Fitting a Helical Minibinder to VapC

A protein surface that mixes oily and charged side chains poses two problems at once: a binder has to shield the hydrocarbon from water without burying a charge that has no partner. Our target, the tRNA(fMet)-specific endonuclease VapC from Carboxydocella, presents such a surface, mostly on helices. No binder described here has been made or assayed, and all structures and binding effects are computed.

The target sequence is MSKFLIDTNIIIYLMKGEKEVINFFETILQDENNELIFSVITVTEIFSRPISEKIKAAVNEFLALGTVIDLNQELALLTGVLRAEMYQQGRKVPKLPDAVIAMTAKVTGAVLITHNVKDFNQIPDLQICDPFQAEYDEAD

The starting binder, of 76 residues, is SSEEEAEEEAIIRMLERDLEERIEEVEEAKEELERERREGDDAEAARRQYEMDVSGVAFLKALIGLLKIVYEARRR

Computed backbone of the complex, before any changes:
């Protein structure tokens, strides 16, 4: 069983029809044991965009394929502790939305799927995958 | 269950109807954009509408495909 936490920008790319993102979802959703996870922060970010009511309904059908994780008190505490520890270590502290998303991936054991790897790559013990990064040695 | 399968089929039919409507809107938006360009008008709003409608078609097509994959996997 693999868990995939989908960052906001990946959903935006899906809404634009990007082939790499579509292929990613087609691949992972063939296996019923794979699980999509979303942060409630991502829900806020998507619905902050000007989108039609029909598209809002379609987004909700997509989100229903997985589990939306709320920002409860325990997750908020863990997120705050992570940010404080990174500050004390002299690392670049992620902005609050990204920190919540990263901590959600850590507590669920999910791989974070994002195209903004640099926003997350200083966060310890976070598995990250960018569906746009093709292997450079592949024949066509 | 047969109730879950019926609900899944209803969702697909709803999205397919929405897709057909959006495809027609793309054609209408394209014609409006071309008309405004021929008349020398500022076609910025028409261009944005056309691009939004095209994007909506792409998303609905992708979503319908993904839902069919998931529903088929559940039935195995």
């Amino acid at each position: 069983m693999s868990k995939f936490l989908i960052d906001t920008n990946i959903i935006i790319y899906l809404m634009k029809g990007e082939k790499e993102v579509i292929n990613f979802f087609e691949t992972i959703l063939q296996d019923e044991n794979n699980e999509l996870i979303f942060s409630v922060i991502t829900v806020t970010e998507i619905f902050s965009r000007p989108i039609s009511e029909k598209i809002k309904a379609a987004v909700n059908e997509f989100l229903a394929l997985g589990t939306v994780i709320d920002l409860n008190q325990e997750l908020a505490l863990l997120t705050g502790v992570l940010r404080a520890e990174m500050y004390q270590q002299g690392r670049k502290v992620p902005k609050l939305p990204d920190a919540v998303i990263a901590m959600t991936a850590k507590v669920t054991g999910a791989v974070l799927i994002t195209h903004n790897v640099k926003d997350f790559n200083q966060i310890p013990d976070l598995q990250i995958c960018d569906p746009f990064q093709a292997e450079y040695d592949e024949a066509d | 269950s047969s109730e879950e399968e019926a609900e899944e089929e209803a969702i697909i039919r709803m999205l397919e109807r929405d897709l057909e409507e959006r495809i027609e809107e793309v054609e209408e938006a394209k014609e409006e954009l071309e008309r405004e360009r021929r008349e020398g008008d500022d076609a910025e709003a028409a261009r944005r509408q056309y691009e939004m409608d095209v994007s909506g078609v792409a998303f609905l097509k992708a979503l319908i495909g993904l839902l069919k994959i998931v529903y088929e996997a559940r039935r195995r």

The binder's second helix lays F59, A62, L63, L66, L67, I69 and V70 against the target, while its first helix offers I11 to target E61 and the acidic D18 and E21 to target K54. Edits are always in the binder. Each mutant is built on the reference, the best design so far, and its edits are dropped unless it replaces that reference.

When E21Y and F59M are introduced into the starting design, predicted binding weakens. Binder E21 loses its salt bridge to target K54, and the tyrosine finds no stable partner. The ring of F59 nestles among target L14, M15, I55, A58 and V59, whereas methionine only grazes S52 and I55 in an altered pose. Either loss could be responsible.

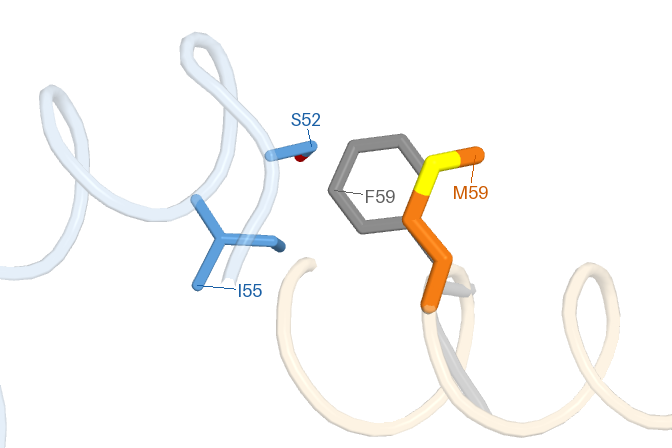
F59M near target S52 and I55, with the old binder overlaid on the new pose, the old side chain gray, the new one orange and target residues blue. Throughout, dashed lines are the polar contacts of just the one model drawn; a bond that most other predictions lack is treated as absent in the text.

E21Q alone makes essentially no predicted difference. Glutamine replaces the salt bridge to target K54 with a hydrogen bond, while binder I11 and D18 stop packing against target E61 and K54, respectively. A charge at position 21 therefore seems dispensable, at least when a polar group takes its place.

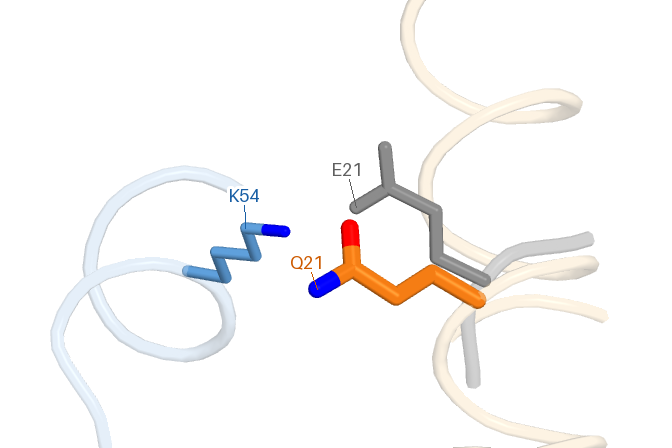
E21Q beside target K54.

The predicted affinity conferred by Q49V and A73L exceeds that of the reference. Position 49 has no lasting target contact in either form. At 73, alanine only brushes target L29, Q30 and E32, while the longer leucine rests against Q30. Binder L66 also gains target F62, though R76 loses its hydrogen bond to the backbone of target Q30. Extra packing is a plausible explanation, but neither edit is tested alone. Both are carried forward in the new reference.

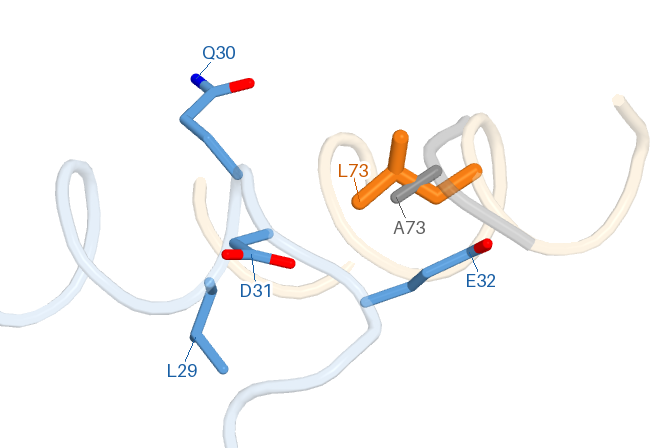
A73L with target L29, Q30, D31 and E32.

With this reference as the baseline, I69A sharply lowers predicted affinity. Binder I69 lies against target E26, L29 and Q30, and with alanine no reliable bound arrangement emerges. Even polar side chains have hydrocarbon stems, and alanine is probably too short to cover them and the neighboring leucine.

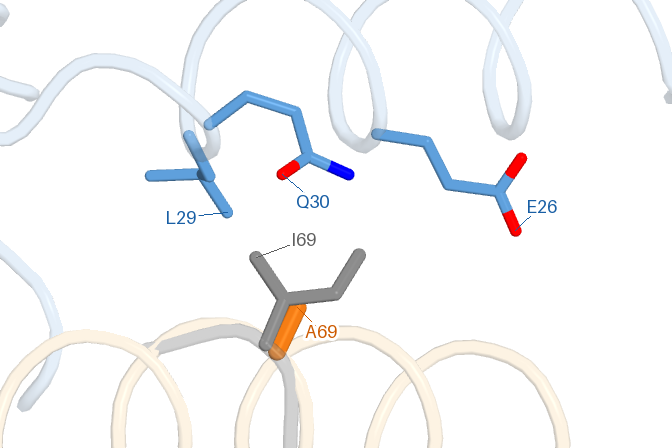
I69A overlaid on the earlier pose, with target E26, L29 and Q30.

When E4Q and A58S are applied, the hold on the target should weaken. Binder position 4 makes no persistent contact before or after. Binder A58 skims target K16 and G17, and serine skims only G17, a small difference that hardly explains the outcome.

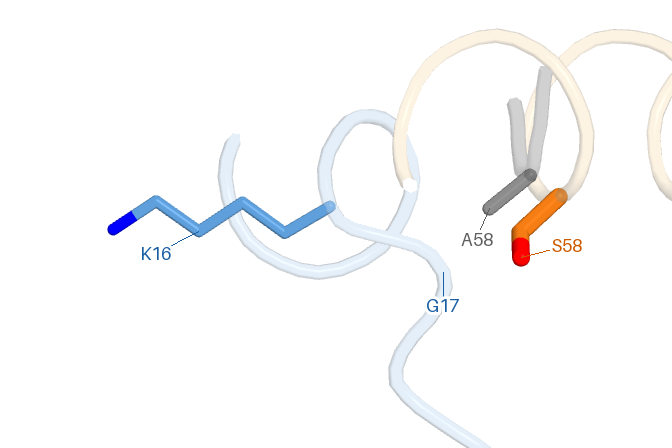
A58S, from the mutant also carrying E4Q, near target K16 and G17.

Introducing A58S by itself greatly weakens predicted binding. The light contact with target K16 and G17 gives way to a complex that cannot be placed with confidence. Serine is more polar than alanine and less inclined to form a helix, and either property may matter. The contacts do not explain why the loss is milder alongside E4Q.

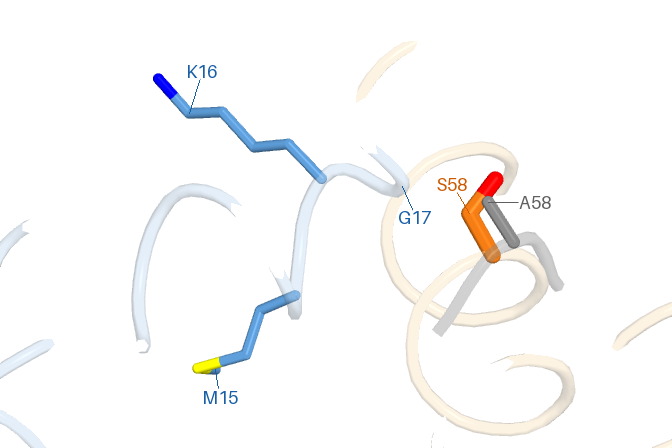
A58S overlaid on the earlier pose, with target M15, K16 and G17.

G40S with A58S is a large predicted regression from the reference. Binder G40 sits in a loop with no regular target contact, and the mutant's placement is again uncertain. Since A58S alone does comparable harm, we learn little about G40S.

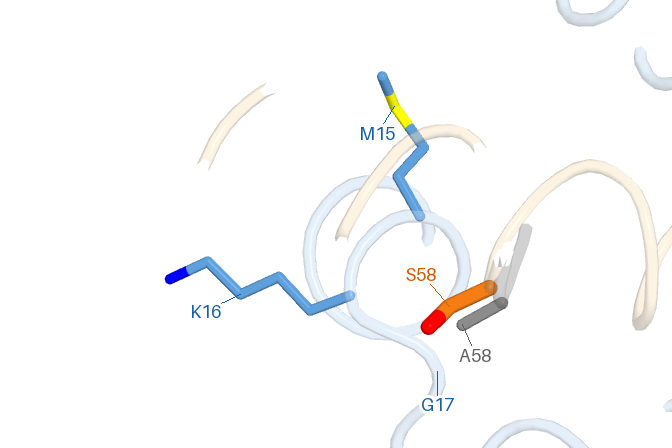
A58S, from the mutant also carrying G40S, with target M15, K16 and G17.

The predicted affinity conferred by D18E roughly equals that of the reference. Glutamate, one carbon longer, still lies against target K54 but gives up the salt bridge, and binder R22 loses a hydrogen bond to target S52. These polar links may be worth little because water competes well for them.

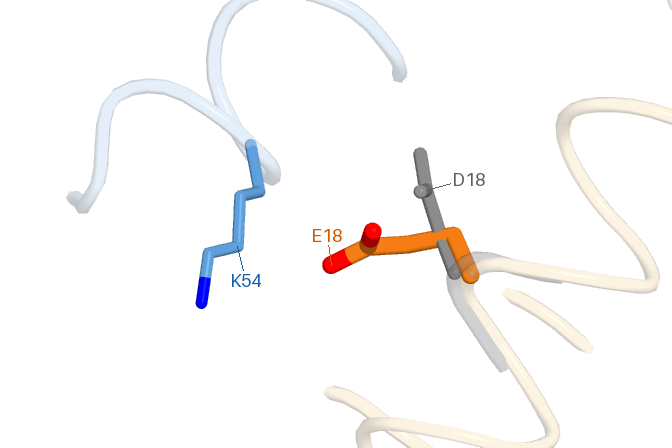
D18E beside target K54.

Relative to the reference, F59D and L60Y lower predicted affinity steeply. The pose changes, and aspartate retains only a glancing contact with target I55 out of the phenylalanine's whole pocket. Binder L60 lightly touches target I55 and A58, while tyrosine has no consistent partner. A carboxylate is costly to bury among hydrocarbons, making F59D the likelier cause, although the pair is not separated.

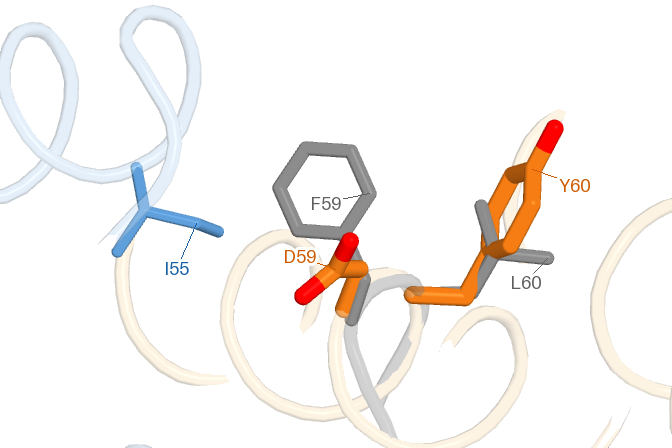
F59D and L60Y near target I55, with the old binder overlaid on the new pose.

When F59L and A62M are applied, binding should weaken greatly. Leucine puts a smaller, nonaromatic group in the pocket of binder F59, while methionine adds length where binder A62 meets target I22. No dependable pose results. Both replacements are hydrophobic, which suggests that shape matters as well as oiliness at one or both positions.

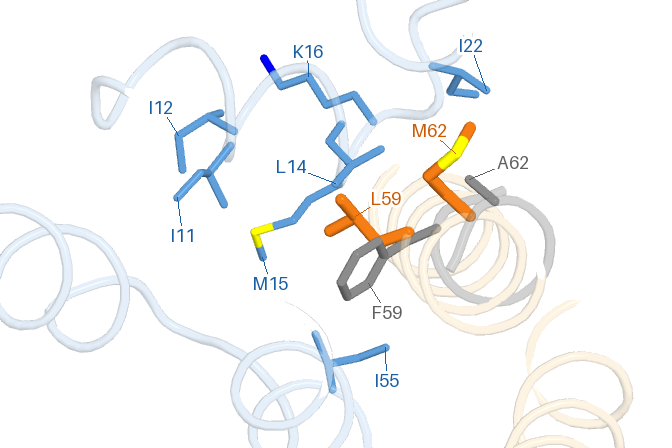
F59L and A62M overlaid on the earlier pose, with target residues including L14, M15, I22 and I55.

When A62R is introduced, predicted binding is much weaker. A methyl group resting on target I22 becomes a long, charged chain, and the binder has no well-defined placement. Size, charge or both could be at fault.

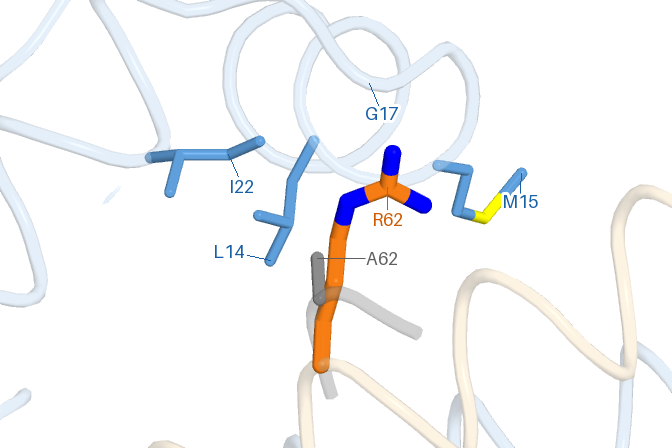
A62R with target L14, M15, G17 and I22.

I69K marks a large predicted step down from the reference. Lysine forms a salt bridge with target E26, but the isoleucine's packing against E26, L29 and Q30 disappears, and binder L66 loses target L29 too. Together with I69A, this suggests that the position needs nonpolar bulk, for which an ion pair is a poor substitute.

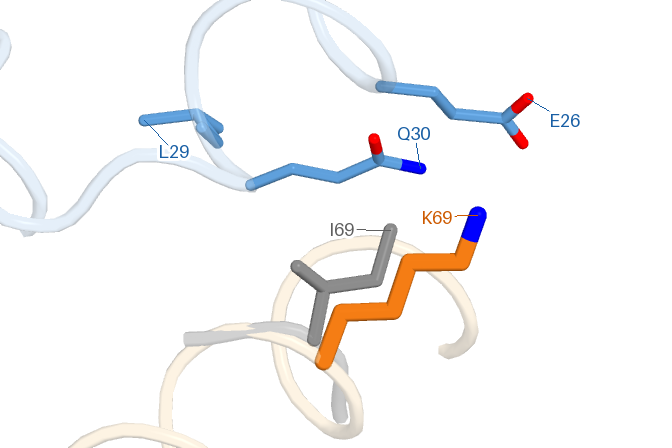
I69K with target E26, L29 and Q30.

The predicted affinity conferred by A62L falls far short of the reference. Leucine should suit target I22 chemically, yet it leaves the binding mode unresolved. Since methionine, arginine and leucine all exceed alanine in size, the simplest inference is that there is little room here.

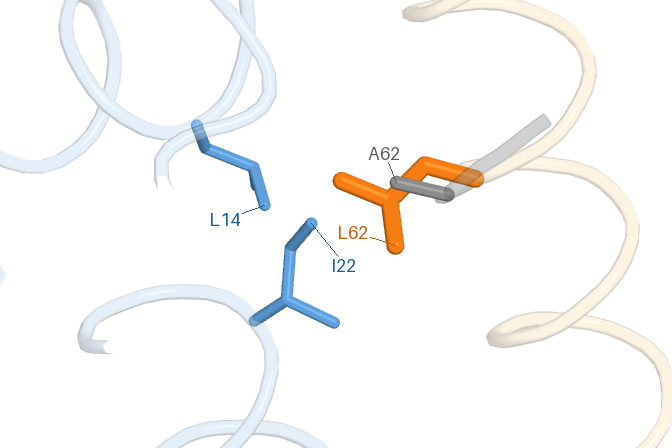
A62L with target L14 and I22.

Against the same baseline, S55L and F59M markedly lower predicted affinity. Binder S55 only just reaches target M15 and K16, and F59 fills the adjoining pocket. With both replaced, no trustworthy complex is obtained. Leucine may crowd the edge, or flexible methionine may fill the pocket less well than a rigid ring.

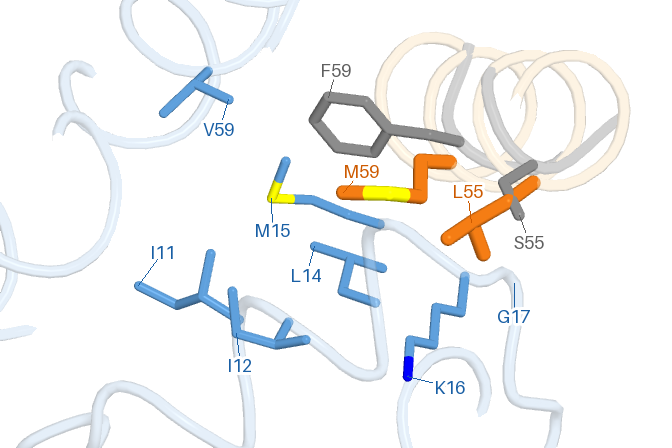
F59M and S55L overlaid on the earlier pose, with target residues including L14, M15, K16 and V59.

When R22L is applied, the grip on the target should strengthen. Arginine's hydrogen bond to target S52 is exchanged for a light leucine contact with I55. Binder E21 now packs against target K54 and binder E25 gains a salt bridge to it, while D18 loses its own and L66 loses target F62. Removing a positive charge near the lysine may let the binder's acids engage it better. R22L is carried forward in the new reference.

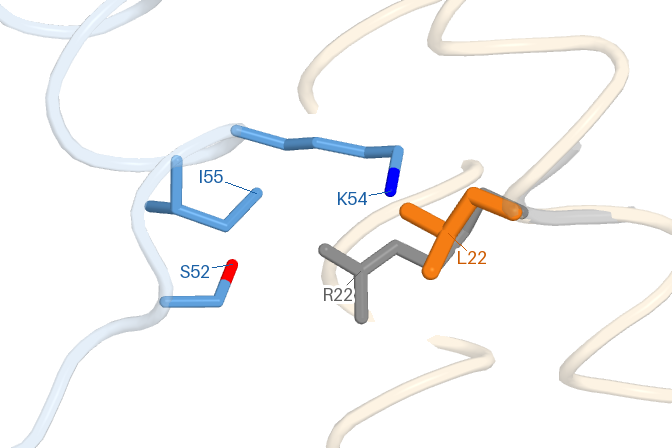
R22L with target S52, K54 and I55.

Introducing L60P and V70L severely weakens predicted binding. Binder L60 grazes target A58 and V70 sits against target L29 and L65, but the mutant has no convincing pose. Proline lacks the amide hydrogen that a helix needs and may distort this one, so leucine at 70 cannot be judged separately.

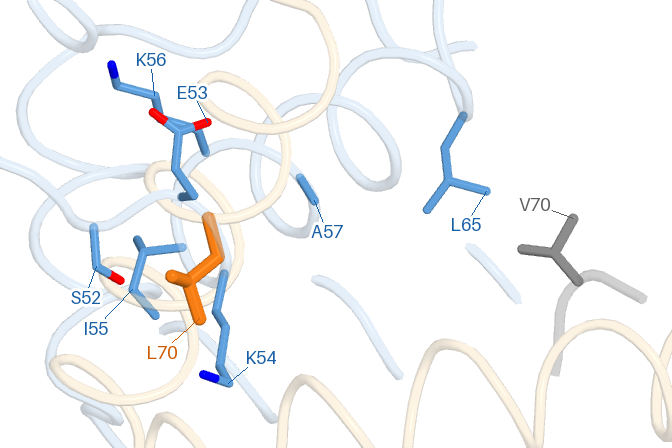
V70L overlaid on the earlier pose, with target residues including L65.

L63R is a major predicted regression from the reference. Binder L63 covers target A58 and F62, and with arginine the binder cannot be reliably positioned. That nonpolar surface probably offers too little compensation for stripping water from a charged group.

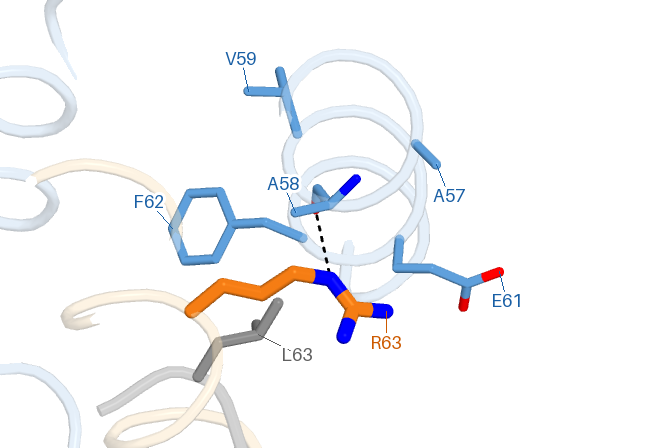
L63R with target residues including A58, E61 and F62.

The predicted affinity conferred by Y50H trails the reference by a wide margin. Neither residue contacts the target steadily. Elsewhere, binder L60 gains target I55 and I69 loses target L29. These shifts do not readily explain so large a loss, though the tyrosine may support the binder's own fold.

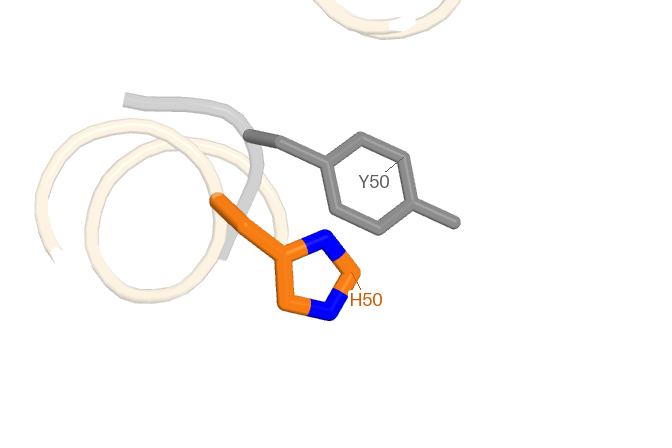
Y50H, with no target residue close enough to be drawn.

The best design overall carries Q49V, A73L and R22L. It is predicted to bind far better than the starting design, with a confidently modelled interface.

Its sequence is SSEEEAEEEAIIRMLERDLEELIEEVEEAKEELERERREGDDAEAARRVYEMDVSGVAFLKALIGLLKIVYELRRR

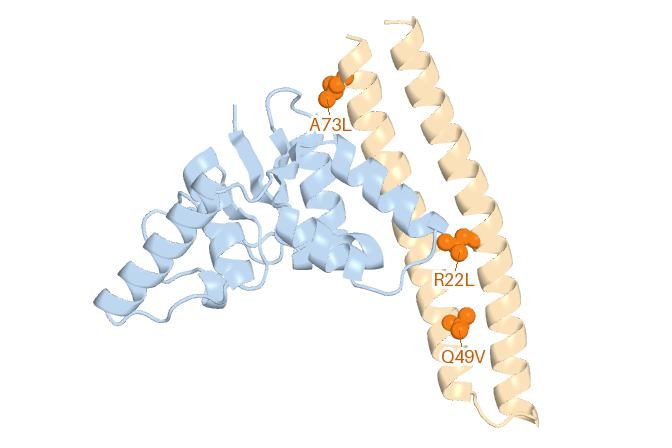
The final complex, with the target pale blue, the binder pale orange and side chains that differ from the start as orange spheres.

For this target, the predictions favor a closely fitted hydrophobic stripe on the binder's second helix. It has phenylalanine at 59 for the pocket around target L14, M15 and I55, a small alanine at 62 against target I22, leucine at 63 over target A58 and F62, and isoleucine at 69 across target E26, L29 and Q30. Binder L66, L67, V70 and L73 continue the stripe, though their separate contributions are untested. On the first helix, the predictions favor leucine over arginine at 22, with acids at 18, 21 and 25 around target K54 and some latitude at 18 and 21. They argue against charges within the stripe, bulk at 62, truncation at 69, serine at 58 and probably proline in the helix. They also favor keeping binder Y50, even though it makes no lasting contact with the target.